Antibody Fv recognition of an Asp23/Gls24 family protein

The target is an Asp23/Gls24 family envelope stress response protein from Actinomycetota.

Target sequence: MKAVSLNIFQDKKLIALAVESAVDKMKGVLLTRVRAVGESYPYSPDVPGVWVHGPDREGRYTVDIYVTLAVSGTTIPEMANRLRAEIWEQLHKEGIDMADRVTSVDIYVEDLVLAV

Starting Fv, with the heavy chain (HC) and light chain (LC) each numbered sequentially: VH: QVQLTESGPGLVAPSQSLSITCTVSGFDFFFYAVHWVRQPPGKGLEWLVVIYFNGSTKYNSALKSRLSISKDNSKSQVFLKMNSLQTDDTAMYYCARLRHGNYWGQGTTLTVSS VL: DIELTQSPATLSVTPGDSVSLSCRASQSVSDNLHWYQQKSHESPRLLIKYADKLESGIPSRFSGSGSGTDFTLSINSVETEDFGMYFCQQDYDNPQTFGGGTKLEIK

Folding the sequences together gives this model.
């Protein structure tokens, strides 16, 4: 029982760190700090702007990401698609088989800035 | 405040083994990969090895037969071992966290000399 | 292993000059190319990450460009504190590798 709770905390933080790595590589994407509301238990990941929900009965997670975009020469959907692709790539690098354990990545655009 | 600190023997005879410890503070050690990089005097940087959160490792292919890395999460320490030392292993040895920030220790000098 | 070749090996310049340093990878590293400065008796300091993204706290006279195999670090109007060694590093694939370095020295 206690080991299951620790594993969930570890899973969520590892997923959140993979998201942070992806954002760090991306051009024109900044995680925006929404209020620090953690998951359903007290040990939420320490990555502002990233929320990891779950697991479901199959041990899978969903992710909500809150961003500010600096758009230049591309579209918001294209930036969001590239960010999802980068997150999937980082999940292979950061955690063993974590990519198969994340079912969705939902991106919430909090603000847009001109890329200049 | 993130800190990494290397400690090692300083001087070692040829054919002996090196053991260097990296002690980290200011972050939850379990989650982050730690790298070792060395620099011979007056020369460039040579990446040696990484240990990931789950204990998996990747080694510099030229040095793999002589290197091993391990960690102790409870002590926030990473251990580098290198066997069969030669004089050209003389270098500054750094540990570093290269992701989610970029943090290097100040390094520890190893001299391999008869 | 991915080899990184830096050129020139040494640049001698006067403060106020603008310079460019080259790093060439033996195969594509995408944007996974980073630039470090190292001054005498110090640990490396990250300047540019992911080819062209300026690290926090680094002066804006530093900039990076390139992708794939050819990368450039540029310094507009070199200042006296900029003299030292510059290294490129790739983390696209393991083993990670560094370039041999470019020494920036006063003419």
């Amino acid at each position: 029982m206690k080991a299951v709770s620790l594993n969930i905390f570890q899973d969520k933080k590892l997923i959140a760190l993979a998201v942070e790595s992806a954002v760090d590589k991306m051009k024109g994407v900044l995680l925006t700090r929404v209020r620090a509301v953690g998951e359903s238990y007290p040990y939420s990941p320490d990555v502002p702007g990233v929320w990891v929900h779950g697991p479901d009965r199959e041990g899978r997670y969903t992710v909500d990401i809150y961003v500010t975009l600096a758009v230049s020469g591309t579209t918001i959907p294209e930036m969001a698609n590239r960010l999802r692709a980068e997150i999937w790539e980082q999940l292979h690098k950061e955690g063993i088989d974590m990519a198969d354990r994340v079912t969705s990545v939902d991106i919430y655009v909090e603000d847009l800035v001109l890329a200049v | 405040q993130v800190q990494l600190t290397e400690s090692g023997p300083g001087l070692v005879a040829p054919s002996q083994s090196l053991s260097i410890t990296c002690t980290v503070s200011g972050f939850d050690f379990f989650f982050y990969a730690v790298h070792w990089v060395r620099q011979p005097p007056g020369k460039g940087l040579e990446w040696l090895v990484v240990i990931y959160f789950n204990g998996s490792t990747k080694y510099n292919s030229a040095l793999k037969s002589r290197l091993s890395i391990s960690k102790d999460n409870s002590k926030s320490q990473v251990f580098l071992k290198m066997n069969s030392l030669q004089t050209d292993d003389t270098a500054m040895y750094y540990c570093a966290r290269l992701r989610h920030g970029n943090y290097w220790g100040q390094g520890t000098t190893l001299t391999v000399s008869s | 292993d991915i080899e990184l070749t830096q050129s020139p090996a040494t640049l001698s310049v006067t403060p106020g000059d603008s310079v460019s340093l080259s790093c060439r990878a033996s195969q594509s590293v995408s944007d996974n190319l980073h630039w470090y400065q190292q001054k005498s008796h110090e640990s490396p300091r990250l300047l540019i990450k992911y080819a062209d993204k300026l690290e926090s706290g680094i002066p804006s006279r530093f900039s990076g460009s390139g992708s794939g195999t050819d990368f450039t670090l540029s310094i507009n109007s070199v200042e006296t504190e900029d003299f030292g060694m510059y290294f490129c590093q790739q983390d696209y694939d393991n083993p990670q590798t560094f370039g041999g370095g470019t020494k920036l020295e006063i003419k």

All structures and binding changes described here are computational predictions, not experimental observations.

1. Introduced into the starting Fv, the replacement of H to N at HC position 100 is predicted to boost binding. In this CDR-H3 position, histidine rests against target L17 and hydrogen-bonds to target E20 and S21. Asparagine keeps these contacts and adds a hydrogen bond to the L17 backbone, suggesting that a compact amide fits the helix better. Elsewhere, HC N54 gains a hydrogen bond to the target G95 backbone, and HC R99 meets target E94. This design becomes the parent, the best so far and the basis for further replacements.

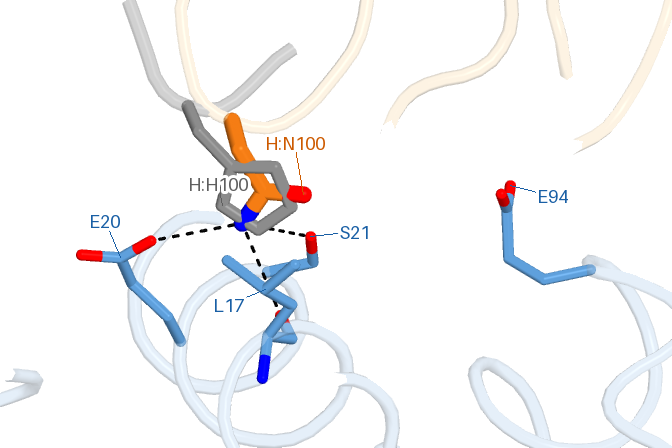
H to N at HC position 100, with the old side chain in gray, the new one in orange, and target L17, E20, S21 and E94 in blue. Throughout, dashed lines are the polar contacts of just the one model drawn; some don't hold up in repeat predictions, and the text doesn't count them.

2. The design combining F to I at HC position 31 with N to E at HC position 54 loses heavily to the parent on predicted affinity. HC F31, in CDR-H1, lies across target F9, Q10, K13, L14 and L17, while HC N54, in CDR-H2, bonds to the target G95 backbone. The variant has no reliable modelled placement. Lost aromatic surface, the added charge, or both could be responsible, and the parent is kept.

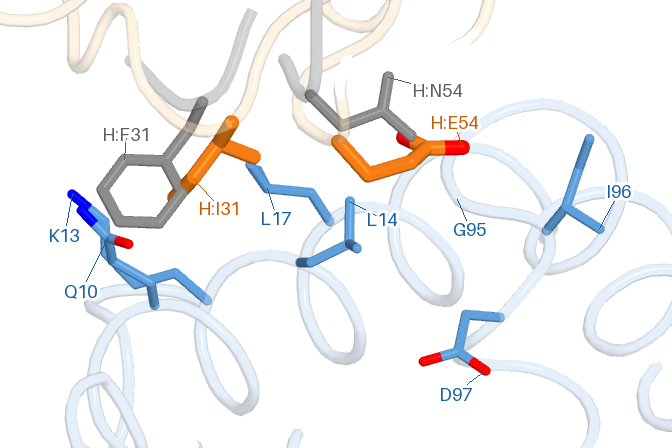
F to I at HC position 31 and N to E at HC position 54, with target Q10, K13, L14, L17, G95, I96 and D97.

3. Modelling suggests that N to D at HC position 100 greatly loosens binding relative to the parent. The asparagine bonds to target E20, S21 and the L17 backbone, whereas aspartate yields no dependable complex. Although similar in shape, aspartate lacks the amide hydrogen-bond donor and would bring a negative charge beside target E20, which probably explains the loss. Asparagine stays.

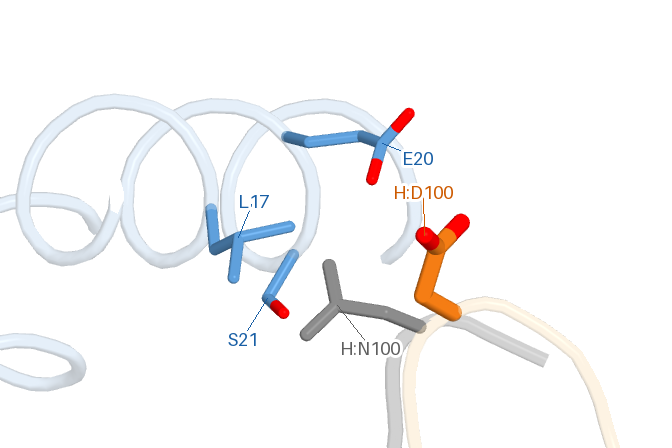
N to D at HC position 100, laid onto the parent's pose, with target L17, E20 and S21.

4. For F to Y at HC position 53 together with Y to K at LC position 92, the predicted binding advantage goes to the variant over the parent. HC Y53 preserves the ring's contacts with target L14 and I96, and also touches target G95 and hydrogen-bonds to its backbone. In CDR-L3, LC Y92 has a backbone hydrogen bond with target K93, while the lysine finds no consistent partner. The new HC hydroxyl is a plausible source of the gain, but neither replacement is tested alone. Both pass into the new parent.

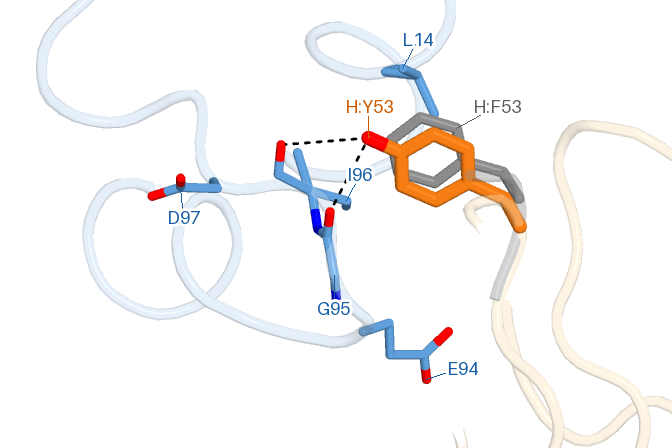
F to Y at HC position 53, with target L14, E94, G95, I96 and D97.

5. Placed in the parent, D to W at LC position 31 is predicted to impair binding severely. This CDR-L1 aspartate forms salt bridges with target K25 and K27. With tryptophan the Fv docks differently, setting the ring against target F9, K13, A16, L17, D46 and V47, with a hydrogen bond to D46. These contacts belong to another binding mode and apparently do not make up for the lost charge pairing. The parent stands.

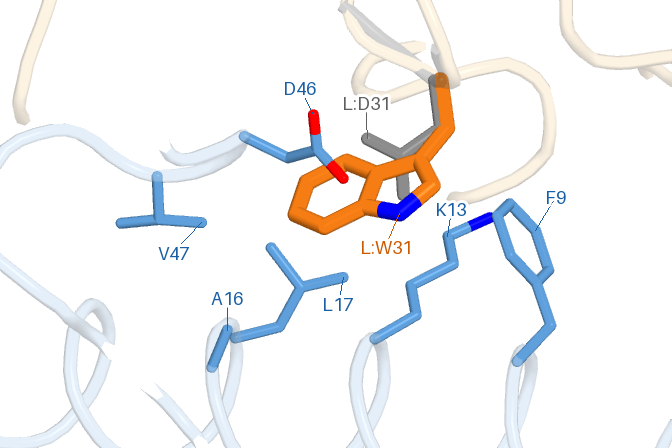
D to W at LC position 31, with the parent laid onto the new pose and target F9, K13, A16, L17, D46 and V47 drawn.

6. Against the parent, the design with F to R at HC position 31 loses by a wide margin on computed affinity. Phenylalanine covers a helical patch that includes target L14, L17 and K13, and with arginine no trustworthy arrangement emerges. A positive charge is probably ill suited to a surface of leucines bordered by lysine. Phenylalanine is retained.

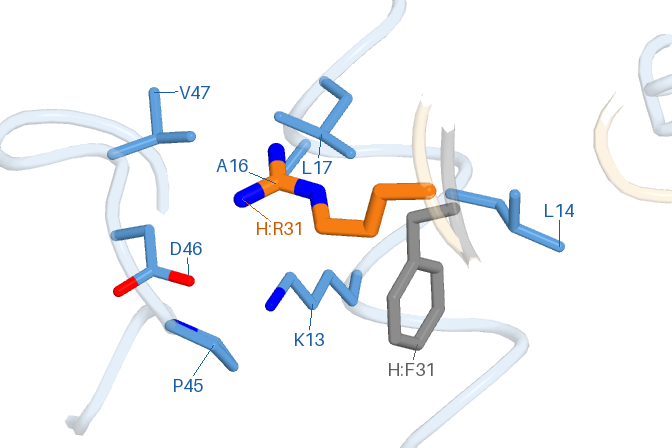
F to R at HC position 31, laid onto the parent's pose, with target K13, L14, A16, L17, P45, D46 and V47.

7. The calculation suggests that Y to W at HC position 52 plus Y to K at LC position 50 leaves binding far looser than the parent's. HC Y52 leans on target E94, and LC Y50, in CDR-L2, on target D24 and K25. The variant cannot be positioned with confidence. Tryptophan may crowd its site, or lysine may lose the ring's packing and repel target K25, but the effects cannot be separated. Neither replacement is kept.

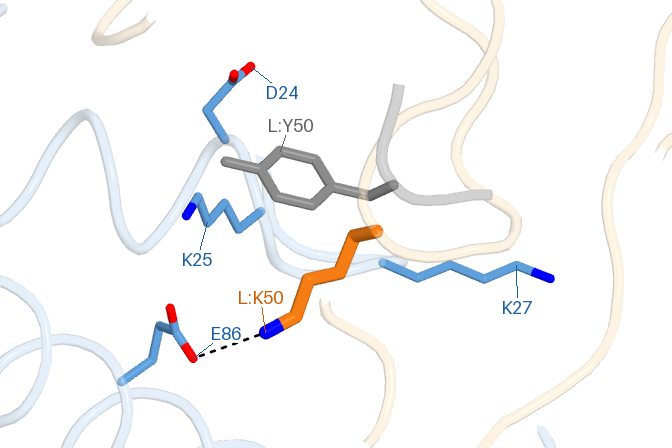
Y to K at LC position 50, with target D24, K25, K27 and E86.

8. For R to G at HC position 99, the predicted binding advantage lies strongly with the parent. The arginine hydrogen-bonds to target S21 and Q90 and lies against target E94 in a salt bridge. Glycine has no side chain to span these residues and may also make CDR-H3 more flexible, either of which could explain why no convincing complex is found. Arginine remains.

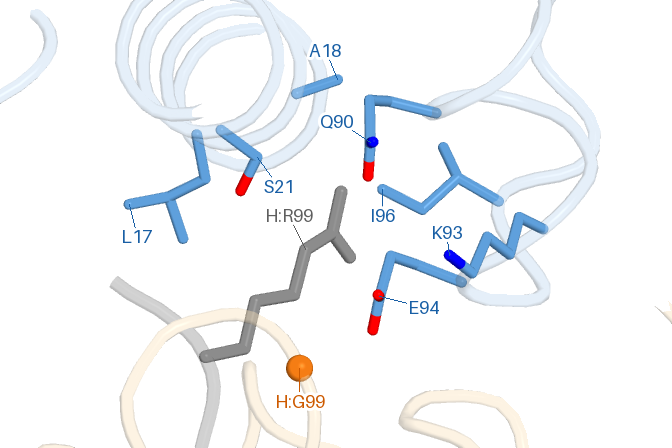
R to G at HC position 99, with target L17, A18, S21, Q90, K93, E94 and I96.

9. Swapped into the parent, Y to K at HC position 52 leaves predicted binding essentially unaltered. Ring packing against target E94 gives way to a hydrogen bond with the target K93 backbone, and HC N100 gains packing against target L17. The exchange appears to be roughly even, and the parent is unchanged.

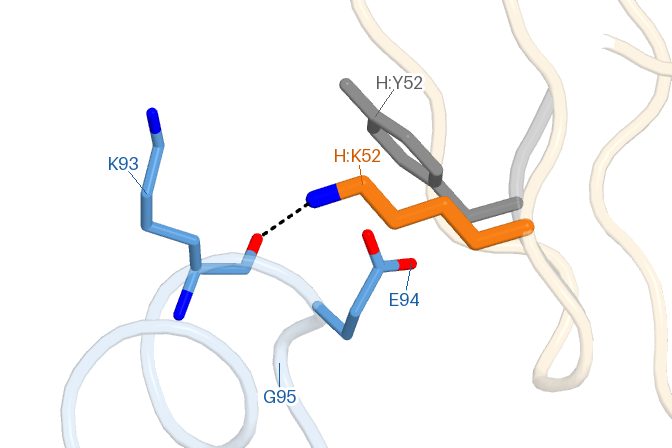
Y to K at HC position 52, with target K93, E94 and G95.

10. The design with N to D at LC position 32 wins over the parent on predicted affinity. A hydrogen bond from this CDR-L1 position to target K25 is exchanged for salt bridges with target K25 and K93, which seem to outweigh the like charge of nearby target E89. Elsewhere, HC Y53 gains hydrogen bonds to the side chain and backbone of target D97, and HC N54 also bonds to that aspartate, so the benefit may not be wholly local. This design becomes the parent.

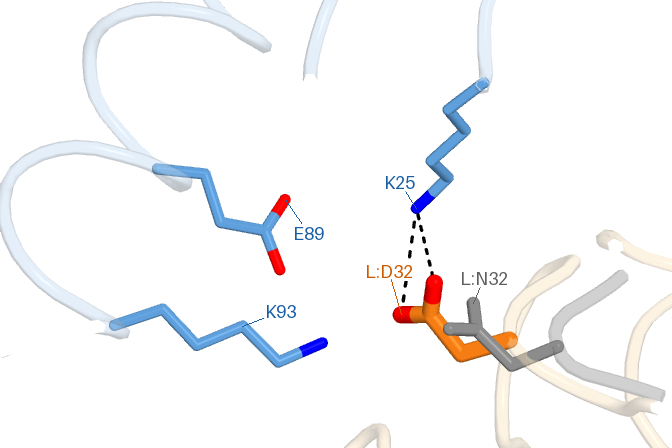
N to D at LC position 32, with target K25, E89 and K93.

11. The modelled complex suggests that F to Y at HC position 30 with Y to H at HC position 52 binds about as well as the parent. Either ring at HC position 30 contacts target Q10. HC H52 stays against target E94 and adds a hydrogen bond to its backbone, with no evident net benefit, perhaps because polar groups must give up water to pair. Neither replacement is adopted.

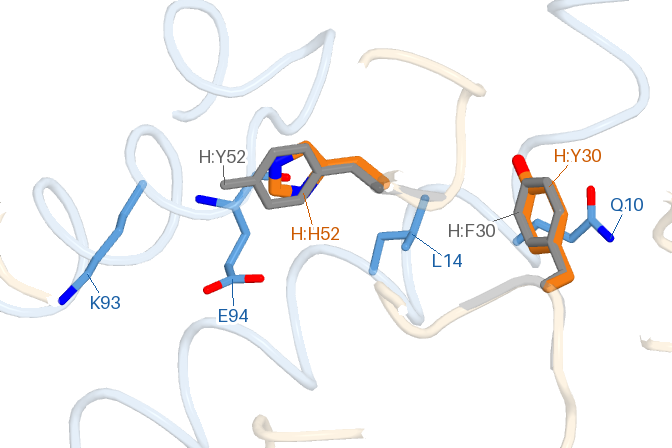
F to Y at HC position 30 and Y to H at HC position 52, with target Q10, L14, K93 and E94.

12. For Y to F at LC position 50, the comparison with the parent is a tie in predicted binding. Both rings sit against target D24 and K25, which implies that the contact depends on the ring and owes little to the hydroxyl. The parent keeps its tyrosine.

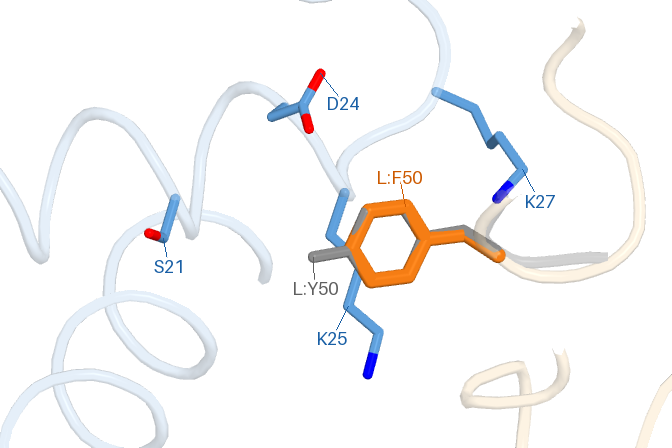
Y to F at LC position 50, with target S21, D24, K25 and K27.

13. Introduced into the parent, Y to R at HC position 53 is expected to impair binding. Arginine still touches target L14 and forms a salt bridge and a backbone hydrogen bond with target E94, but gives up the tyrosine's contacts with target I96 and D97. Although HC N54 now meets target G95, LC D32 and LC D91 lose their salt bridges to target K93. The new ion pair seems to cost more across the interface than it returns, and tyrosine stays.

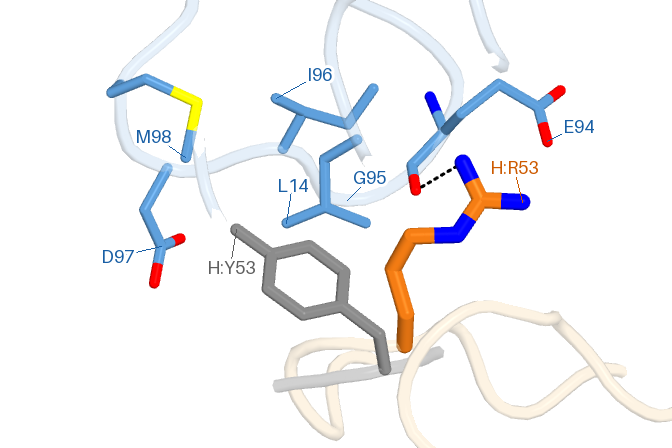
Y to R at HC position 53, with target L14, E94, G95, I96, D97 and M98.

14. Against the parent, the design with F to W at HC position 31 loses on predicted affinity. Tryptophan retains the contacts with target Q10, K13, L14 and L17 and also reaches target F9. The contacts therefore do not explain the loss, though the larger ring may fit less comfortably. The replacement is dropped.

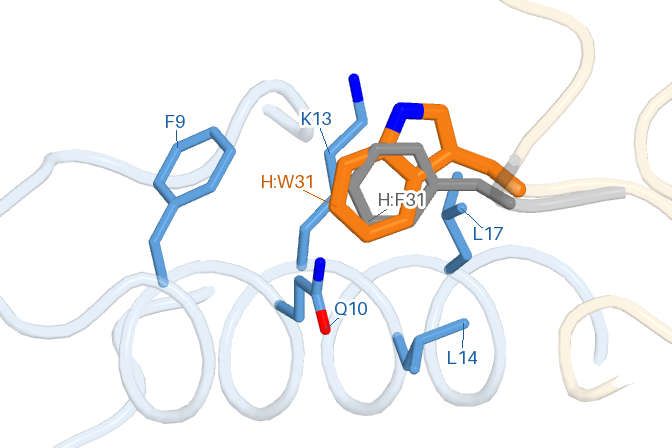
F to W at HC position 31, with target F9, Q10, K13, L14 and L17.

15. Modelling indicates that Y to F at HC position 52 does not appreciably change binding from that of the parent. Phenylalanine lies against target E94 as tyrosine does, so the hydroxyl appears dispensable. The parent is retained.

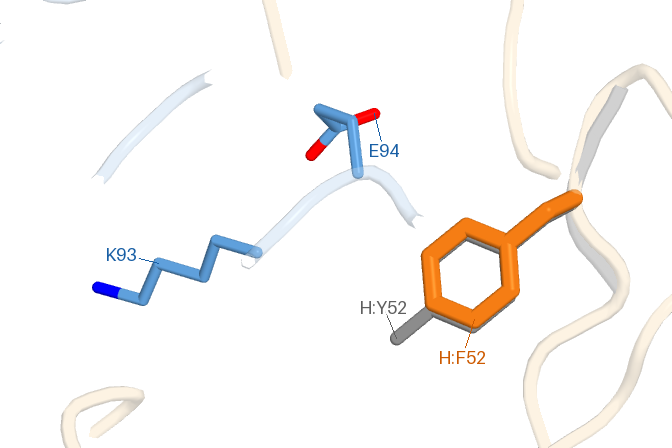
Y to F at HC position 52, with target K93 and E94.

16. With K to Q at LC position 92, variant and parent are about level in computed binding. In the current parent the lysine forms a salt bridge with target E89, whereas glutamine only grazes target E89 and K93. That ion pair seems to contribute little, as is common at exposed sites. Lysine carries forward.

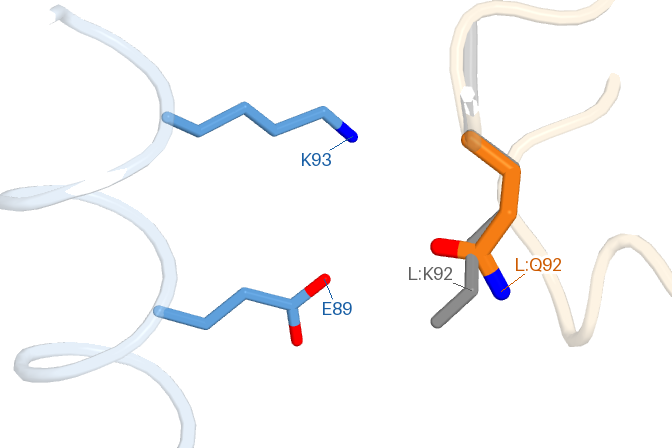
K to Q at LC position 92, with target E89 and K93.

17. Placed in the parent, Y to L at HC position 52 makes no clear difference to predicted binding. Tyrosine rests on target E94, while leucine makes only glancing contact with target E94 and G95. Even the ring seems unnecessary here, and the parent stands.

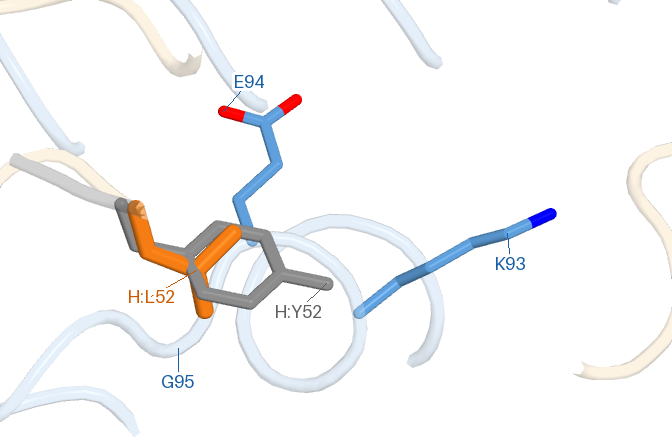
Y to L at HC position 52, with target K93, E94 and G95.

The best design overall is design 10, which carries H to N at HC position 100, F to Y at HC position 53, N to D at LC position 32 and Y to K at LC position 92. It is predicted to bind far better than the starting Fv, and its interface is modelled with confidence.

Final sequences: VH: QVQLTESGPGLVAPSQSLSITCTVSGFDFFFYAVHWVRQPPGKGLEWLVVIYYNGSTKYNSALKSRLSISKDNSKSQVFLKMNSLQTDDTAMYYCARLRNGNYWGQGTTLTVSS VL: DIELTQSPATLSVTPGDSVSLSCRASQSVSDDLHWYQQKSHESPRLLIKYADKLESGIPSRFSGSGSGTDFTLSINSVETEDFGMYFCQQDKDNPQTFGGGTKLEIK

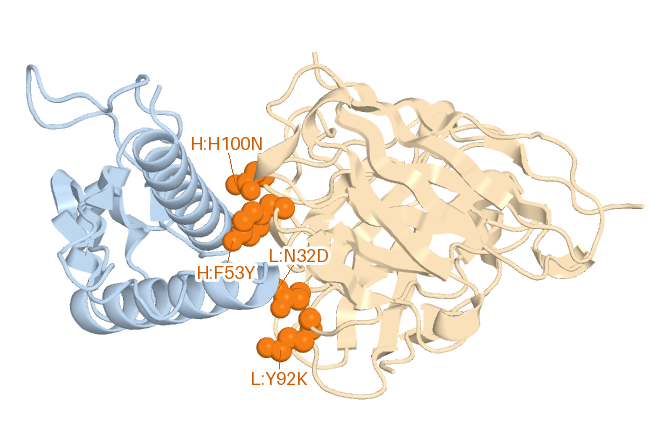
The whole final complex, with the target in pale blue, the Fv in pale orange, and side chains that differ from the start as orange spheres.

Against this target, the predictions favor heavy-chain rings of moderate size over the nonpolar surface, with well-matched polar groups alongside. At HC position 31, phenylalanine suits target L14 and L17 better than tryptophan or arginine. At HC position 53, tyrosine combines packing against target L14 and I96 with hydrogen bonds to target D97. CDR-H3 does best with arginine at HC position 99, paired with target E94, and a small neutral amide at HC position 100, bonding to target E20, S21 and the L17 backbone.

In the light chain, the predictions favor aspartates at positions 31 and 32, facing the lysine-rich surface of target K25, K27 and K93. Either tyrosine or phenylalanine serves at LC position 50, and either lysine or glutamine at LC position 92. HC position 52 is also permissive, accepting lysine, phenylalanine or leucine without gain. The changes to avoid, on these predictions, are a negative charge beside target E20, removal of the HC R99 side chain, arginine in place of the ring at HC position 31 or 53, and tryptophan at position 31 of either chain.